Our target was RusA from Sphingomonadales, a crossover junction endodeoxyribonuclease from a family that cuts four-way DNA junctions. The site spanned one face of a helix and the strands and loops beside it.

The target sequence was: MTLTFLTLPISTNQLYRVFQNRSILSARGRSNKDAIAWEARAQHRGKPLAGPLAVEISLFWPDRRKHDIDNLKALLDACTGILWDDDGQIADLHTMKEYDKANPRVEMRVWELS

The starting design, an 82-residue minibinder, was: QEEEEEDEYNYRTYKIYVRIILNLVELYKEEKASSSNSDESKDEKRSLKRVIKRFIKKLQKRYPLTKKTKKLLKKVKKILKQ

Folding the sequences together gives this model.
């Protein structure tokens, strides 16, 4: 299955904020994950895939700033319950990042390993 | 060279924005047709409506819209008001 997301995942630093000595999901983090989740639901209407999965992710960033790979956490979390039940099903993960000012996006391929 | 690649990607991205908006609108219609009045259903509809509006705003900001697309977005905005 192939998906395209127009919403890029934000970094772990932006995903959470401190409130009363706790780490909670920031407003920006919630908005980011909600948008990604709806994009996934719009592209996969069926049940989450079962069994071991391979996932290939290409991140196309609108700037050349350093983008840490931990941005994947927001993306994978947002897809949980939609593309897979548990990201522990991902037995093979390949990721790359590119610069693309004109077309910032995430491209994702997901397939069963059985 | 670089400019031609940007034009090709801009056209592809425009089509993807329109496709995503249409798919999200179909989900919104389905959620509305379910006739659920639960707090969770109301929250889901509100979240989805917000996301659709955001993508429409991004599409309008990045691209000059075709007549066909302007007509489509007018229909979408009417659906979201209901």
């Amino acid at each position: 299955m192939t998906l395209t997301f127009l919403t890029l995942p934000i970094s772990t630093n932006q995903l959470y904020r401190v409130f009363q000595n706790r780490s909670i999901l920031s407003a920006r983090g919630r908005s980011n994950k909600d948008a990604i989740a709806w994009e996934a639901r719009a592209q996969h209407r069926g049940k989450p895939l079962a069994g071991p999965l391979a996932v290939e992710i290409s991140l196309f960033w609108p700037d050349r700033r350093k983008h840490d790979i931990d941005n994947l956490k927001a993306l994978l979390d947002a897809c949980t319950g939609i593309l897979w039940d548990d990201d522990g099903q991902i037995a093979d993960l390949h990721t790359m990042k590119e610069y693309d000012k004109a077309n910032p996006r995430v491209e994702m391929r997901v397939w069963e390993l059985s | 060279q670089e400019e031609e690649e940007e034009d090709e990607y801009n056209y592809r991205t425009y089509k993807i924005y329109v496709r995503i908006i249409l798919n999200l609108v179909e989900l919104y219609k389905e959620e509305k047709a379910s006739s659920s009045n639960s707090d969770e259903s109301k929250d889901e509809k509100r979240s989805l409506k917000r996301v659709i509006k955001r993508f429409i705003k991004k599409l309008q900001k990045r691209y000059p819209l075709t007549k066909k697309t302007k007509k489509l977005l007018k229909k979408v905005k009417k659906i979201l008001k209901q």

All structures and changes in binding here were computed from modelled interfaces, and none was measured.

The binder's first helix ran from the target's loop residue N103, past T4 and L6, to W38, A42 and R45. Its second helix lay mainly against the target's A35, W38 and E39. Each mutant was made from the best design so far, which I'll call the baseline.

We began with E30K and E44I. The binder's E30 had formed a salt bridge with target R45, while E44 only grazed W38 and R41. Predicted binding was reduced. I44 settled against W38, but K30 found no lasting partner, and binder L27 lost touch with R41 and A42. Reversing a charge beside an arginine probably cost more than the new packing returned.

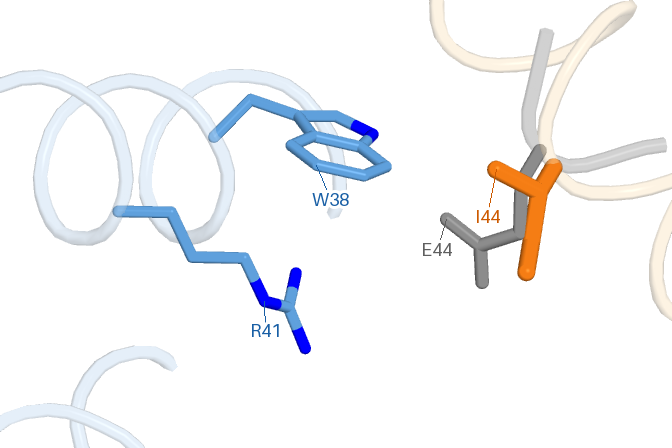
E44I beside target W38 and R41, with the old side chain in gray, the new one in orange and target residues in blue. In every panel, a dashed line is a polar contact in that particular model; the description keeps to bonds found in a majority of the models.

Next came E6K and Y9F. The binder's E6 had no stable contact, whereas Y9 rested on target N103 and made a backbone hydrogen bond to it. Predicted binding was essentially unchanged, and the baseline stayed. Neither new residue engaged the target, suggesting that those Y9 contacts contributed little.

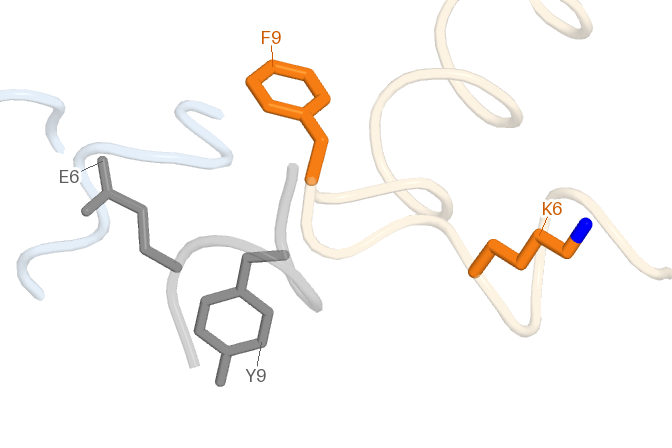
Y9F and E6K, with the old binder laid onto the new pose and no target residue near enough to draw.

Another mutant combined Y9K, I16Y and S47Y. In the baseline, Y9 met target N103, I16 lay against T4 and L6, and S47 hydrogen-bonded to W38. Computed binding went down sharply. The binder could not be placed reliably, so there were no new contacts to inspect. The bulky tyrosines may have crowded the interface.

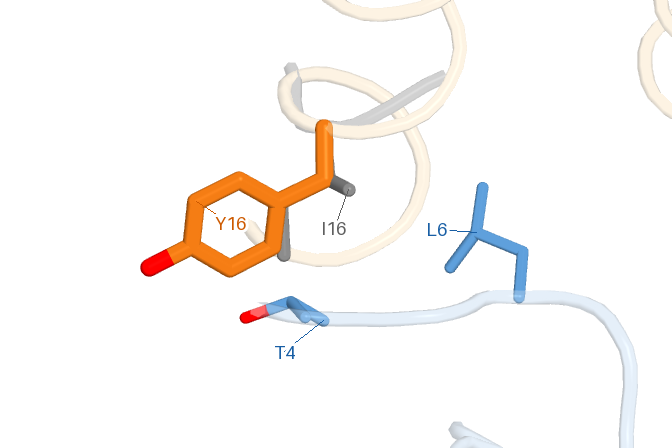
I16Y with target T4 and L6.

Then came R12V, I20V and L24K. The binder's R12 had no regular partner, I20 touched target Q43, and L24 covered W38 and A42. Predicted binding was far weaker, again without a dependable pose. One suspect was K24, since burying a charge against nonpolar side chains is costly.

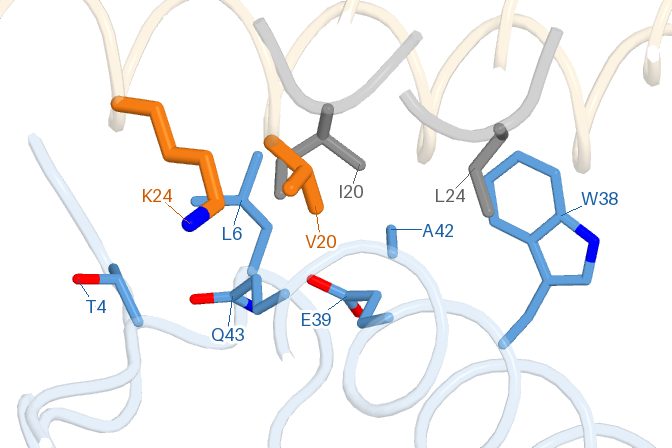
I20V and L24K among target L6, W38, A42 and Q43.

T13Y and I20T replaced a threonine hydrogen-bonded to target N103 and the isoleucine touching Q43. Predicted binding improved, and both mutations entered the baseline. Y13 lay against N103 and R105 and hydrogen-bonded to R105, while T20 met L6. Nearby, binder Y9 gained hydrogen bonds to D100 and R105, and binder N10 to N103. This polar network plausibly outweighed some lost packing, though neither mutation was tested alone.

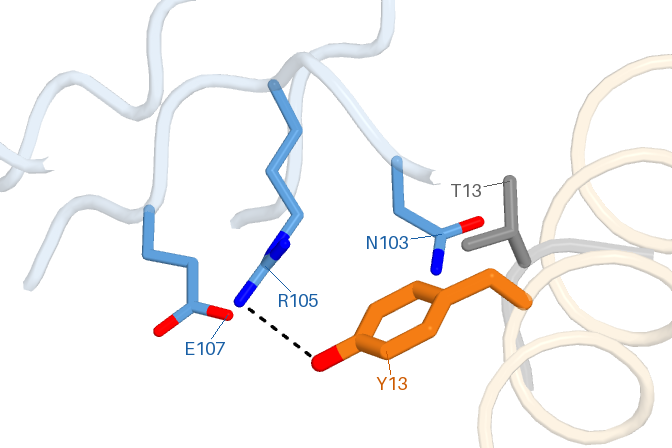
T13Y beside target N103, R105 and E107.

On that baseline came Y17M, L24F and S47H. The binder's Y17 had leaned on target L6, while L24 packed against W38 and S47 hydrogen-bonded to it. Computed binding dropped steeply. M17 still touched L6, F24 spread across W38, E39 and A42, and H47 bonded to D34 instead of W38. These contacts did not readily explain the loss, though the larger rings may have fitted poorly around W38.

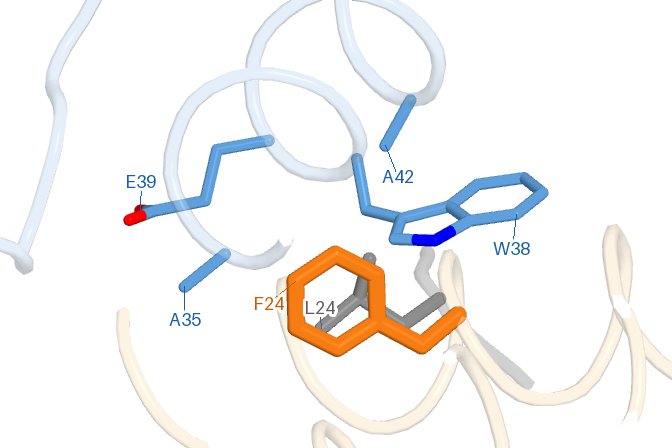
L24F with target A35, W38, E39 and A42.

E30Y and E44K altered the binder glutamates that paired with target R45 and R41, respectively; E44 also rested on W38. Predicted binding stayed about the same, and neither mutation was kept. Y30 had no persistent contact and K44 only brushed W38. Apparently these salt bridges were dispensable, as exposed ones often are. The earlier loss with E30K and E44I therefore probably involved more than a missing bridge.

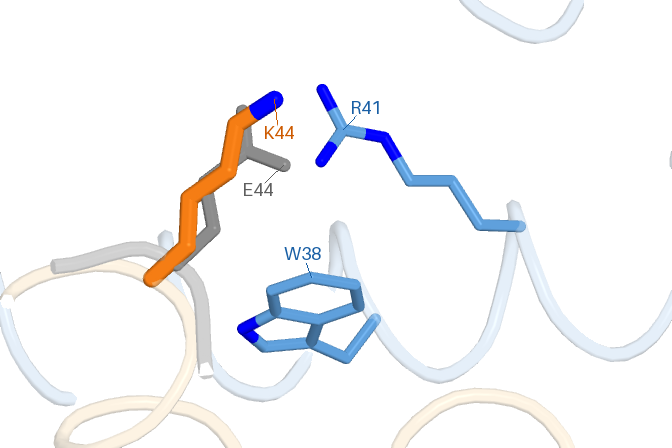
E44K near target W38 and R41.

The next pair was L27D and S47R. The binder's L27 had nestled among target W38, R41, A42 and R45, and S47 had bonded to W38. Predicted binding was greatly reduced. D27 formed a salt bridge with R45 and R47 with D34, but D27 retained packing only against W38, and R47 approached the target's positively charged R30. The new charge pairs seemingly could not repay the lost nonpolar cover and added repulsion.

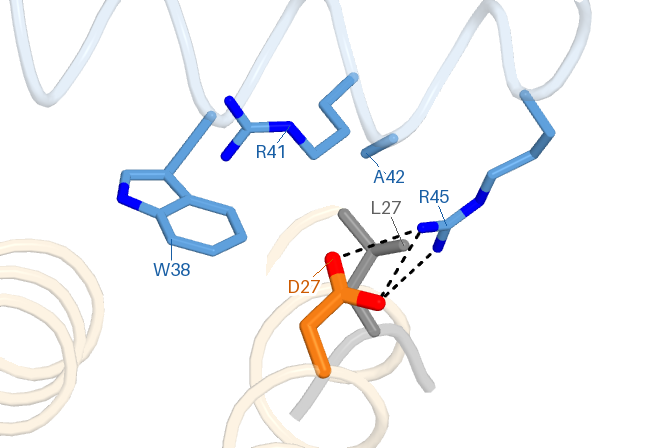
L27D among target W38, R41, A42 and R45.

Y17K and L24K put lysines where the binder had touched target L6 and W38. Computed binding went far down, and no trustworthy pose emerged. Both mutants containing L24K had now behaved this way, consistent with charge being unwelcome beside W38, although each carried other mutations.

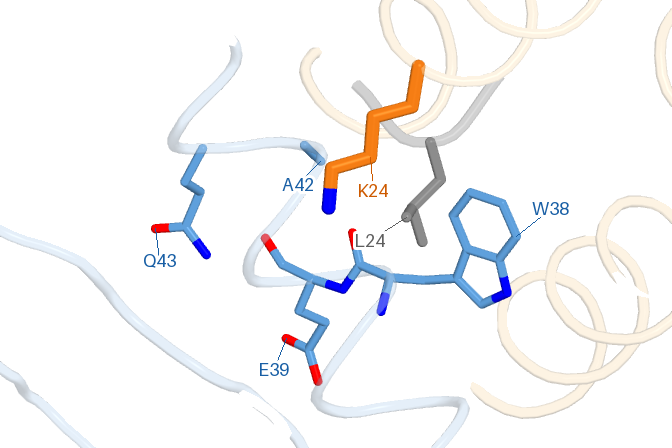
L24K, laid onto the earlier design's pose, with target W38, E39, A42 and Q43.

Y13A and R54M removed the binder's tyrosine on target N103 and R105 and the arginine hydrogen-bonded to target S31. Predicted binding was stronger, making this the baseline. A13 still touched N103, M54 skimmed A35, and binder Y9 lost its bonds to D100 and R105. Meanwhile, binder I16 regained its packing on L6, and V51 on W38. That closer nonpolar fit, or the replacement of R54 itself, may have compensated for the tyrosine.

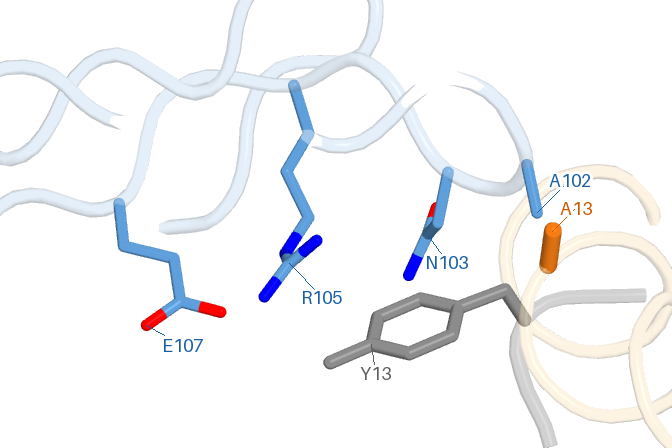
Y13A beside target A102, N103, R105 and E107.

A13Y, Y17F and V51T followed. The binder's A13 had touched target N103, Y17 had touched L6, and V51 had sat on A35 and W38. Computed binding went down. Y13 hydrogen-bonded to R105 and E107, and F17 and T51 kept their predecessors' partners, but binder I16 slipped off L6. Since Y13 had featured in an earlier gain, the likelier costs were a polar threonine on a nonpolar patch or the missing hydroxyl at 17.

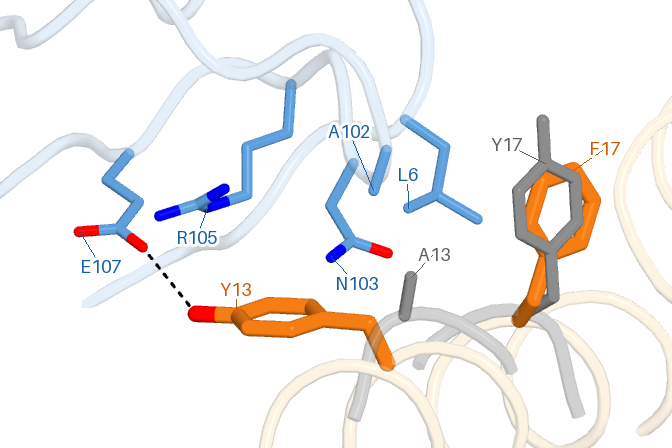
A13Y and Y17F with target L6, N103, R105 and E107.

Y9D, E44P and L48M changed a tyrosine now resting on target A102 and second-helix residues lying against W38. Predicted binding was weaker. D9 hardly reached A102, while P44 and M48 both stayed on W38. With the contacts so similar, one possibility was that proline, lacking a backbone hydrogen-bond donor, strained the helix.

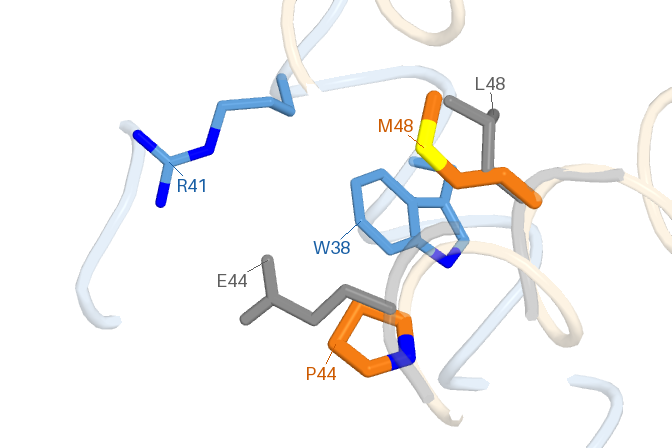
E44P and L48M near target W38 and R41.

L27I and F55L kept both binder positions hydrophobic. L27 had contacted target W38, R41, A42 and R45, and F55 had spanned L6 and E39. The mutant's predicted binding was reduced. I27 lost W38 and R41, and L55 retained only L6. Isoleucine branches closer to the backbone than leucine, which may have kept it from filling the same space.

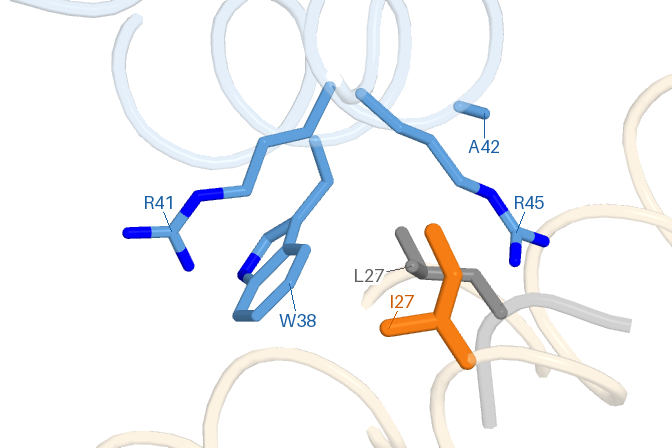
L27I among target W38, R41, A42 and R45.

Next were N23V, E30Q and Y63I. The binder's N23 had lightly touched target A42 and R45, E30 had paired with R45, and Y63, in a loop, had grazed A102. Computed binding fell a long way. V23 packed against A42, Q30 scarcely met R45, and I63 had no lasting contact. Binder A13 also left N103, and L27 left R41. Losses at both ends hinted at a shifted binder, but did not explain so large a drop.

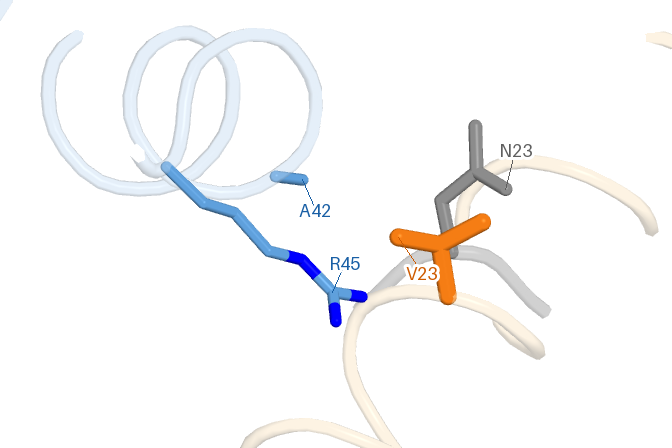
N23V beside target A42 and R45.

Y9K, I16K and R62Q came together. The binder's Y9 had rested on target A102 and I16 on L6, while R62 had packed against P104 and hydrogen-bonded to the backbone of K101 and A102. Predicted binding was weaker. K9 only brushed A102, K16 sat near the like charge of R105, and Q62 let go of the loop. Repulsion, lost packing and lost hydrogen bonds could all have contributed.

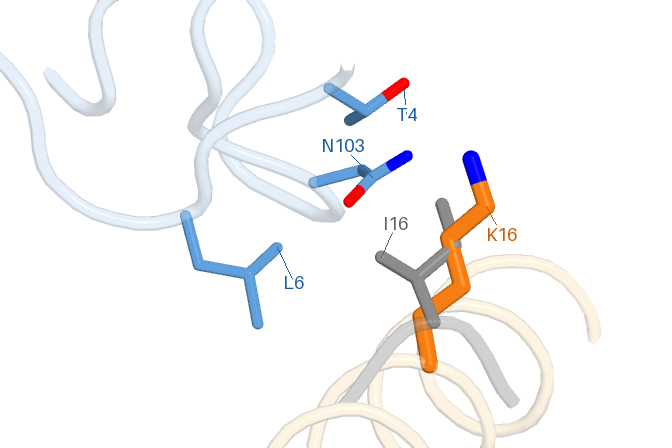
I16K with target T4, L6 and N103.

Y9K, A13Y and F55L replaced binder residues that had touched, in turn, target A102, N103, and both L6 and E39. Computed binding went up, and all three were kept. K9 formed a salt bridge with D100. Y13 packed against T4, N103 and R105 and hydrogen-bonded to R105 and E107, while L55 stayed on L6. Binder I16 also gained T4, and L24 gained A42. Each mutation had appeared in a mutant with reduced predicted binding, so their companions probably mattered: here I16, L27 and V51 were intact.

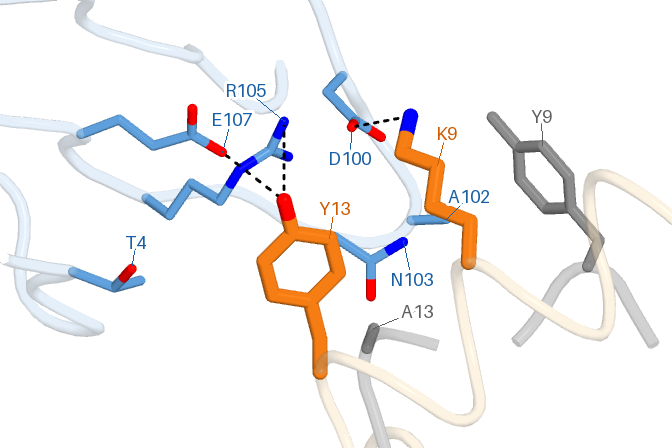
A13Y and Y9K with target T4, D100, N103, R105 and E107.

That mutant was the best design overall. It differed from the start by Y9K, T13Y, I20T, R54M and F55L, and its predicted binding was far stronger, with a confidently modelled interface.

Its sequence was: QEEEEEDEKNYRYYKIYVRTILNLVELYKEEKASSSNSDESKDEKRSLKRVIKMLIKKLQKRYPLTKKTKKLLKKVKKILKQ

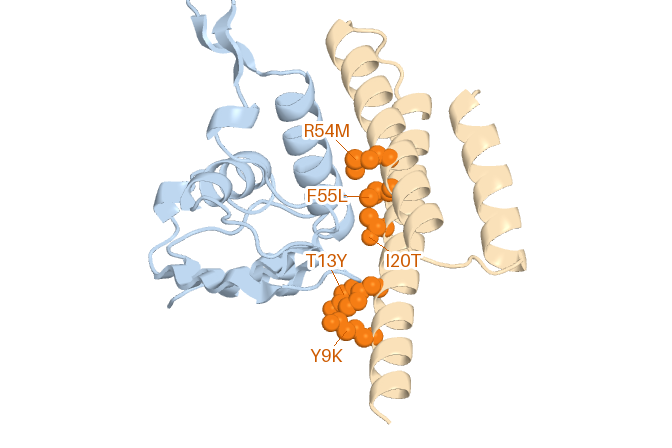
The whole final complex, with the target in pale blue, the binder in pale orange and side chains that differ from the start as orange spheres.

So what did this target want? The predictions favored an aliphatic core around target W38, with binder leucines at 24, 27 and 48, valine at 51, and a small hydrogen-bonding serine at 47. They favored covering target L6 with the uncharged I16, Y17, T20 and L55. Toward the target's loop, the best combination offered lysine at 9 for D100 and tyrosine at 13 for N103, R105 and E107, while retaining the binder's R62 and Y63. The salt bridges from binder E30 and E44 appeared less important.

The predictions disfavored mutants that put charge at binder positions 16, 17, 24 or 27, bulky side chains at 47, an aromatic ring at 24, or proline in the second helix. Because mutations always came in groups, these preferences remained inferences. Taken together, they favored preserving the nonpolar fit on W38 and L6 and adding polar contacts around it.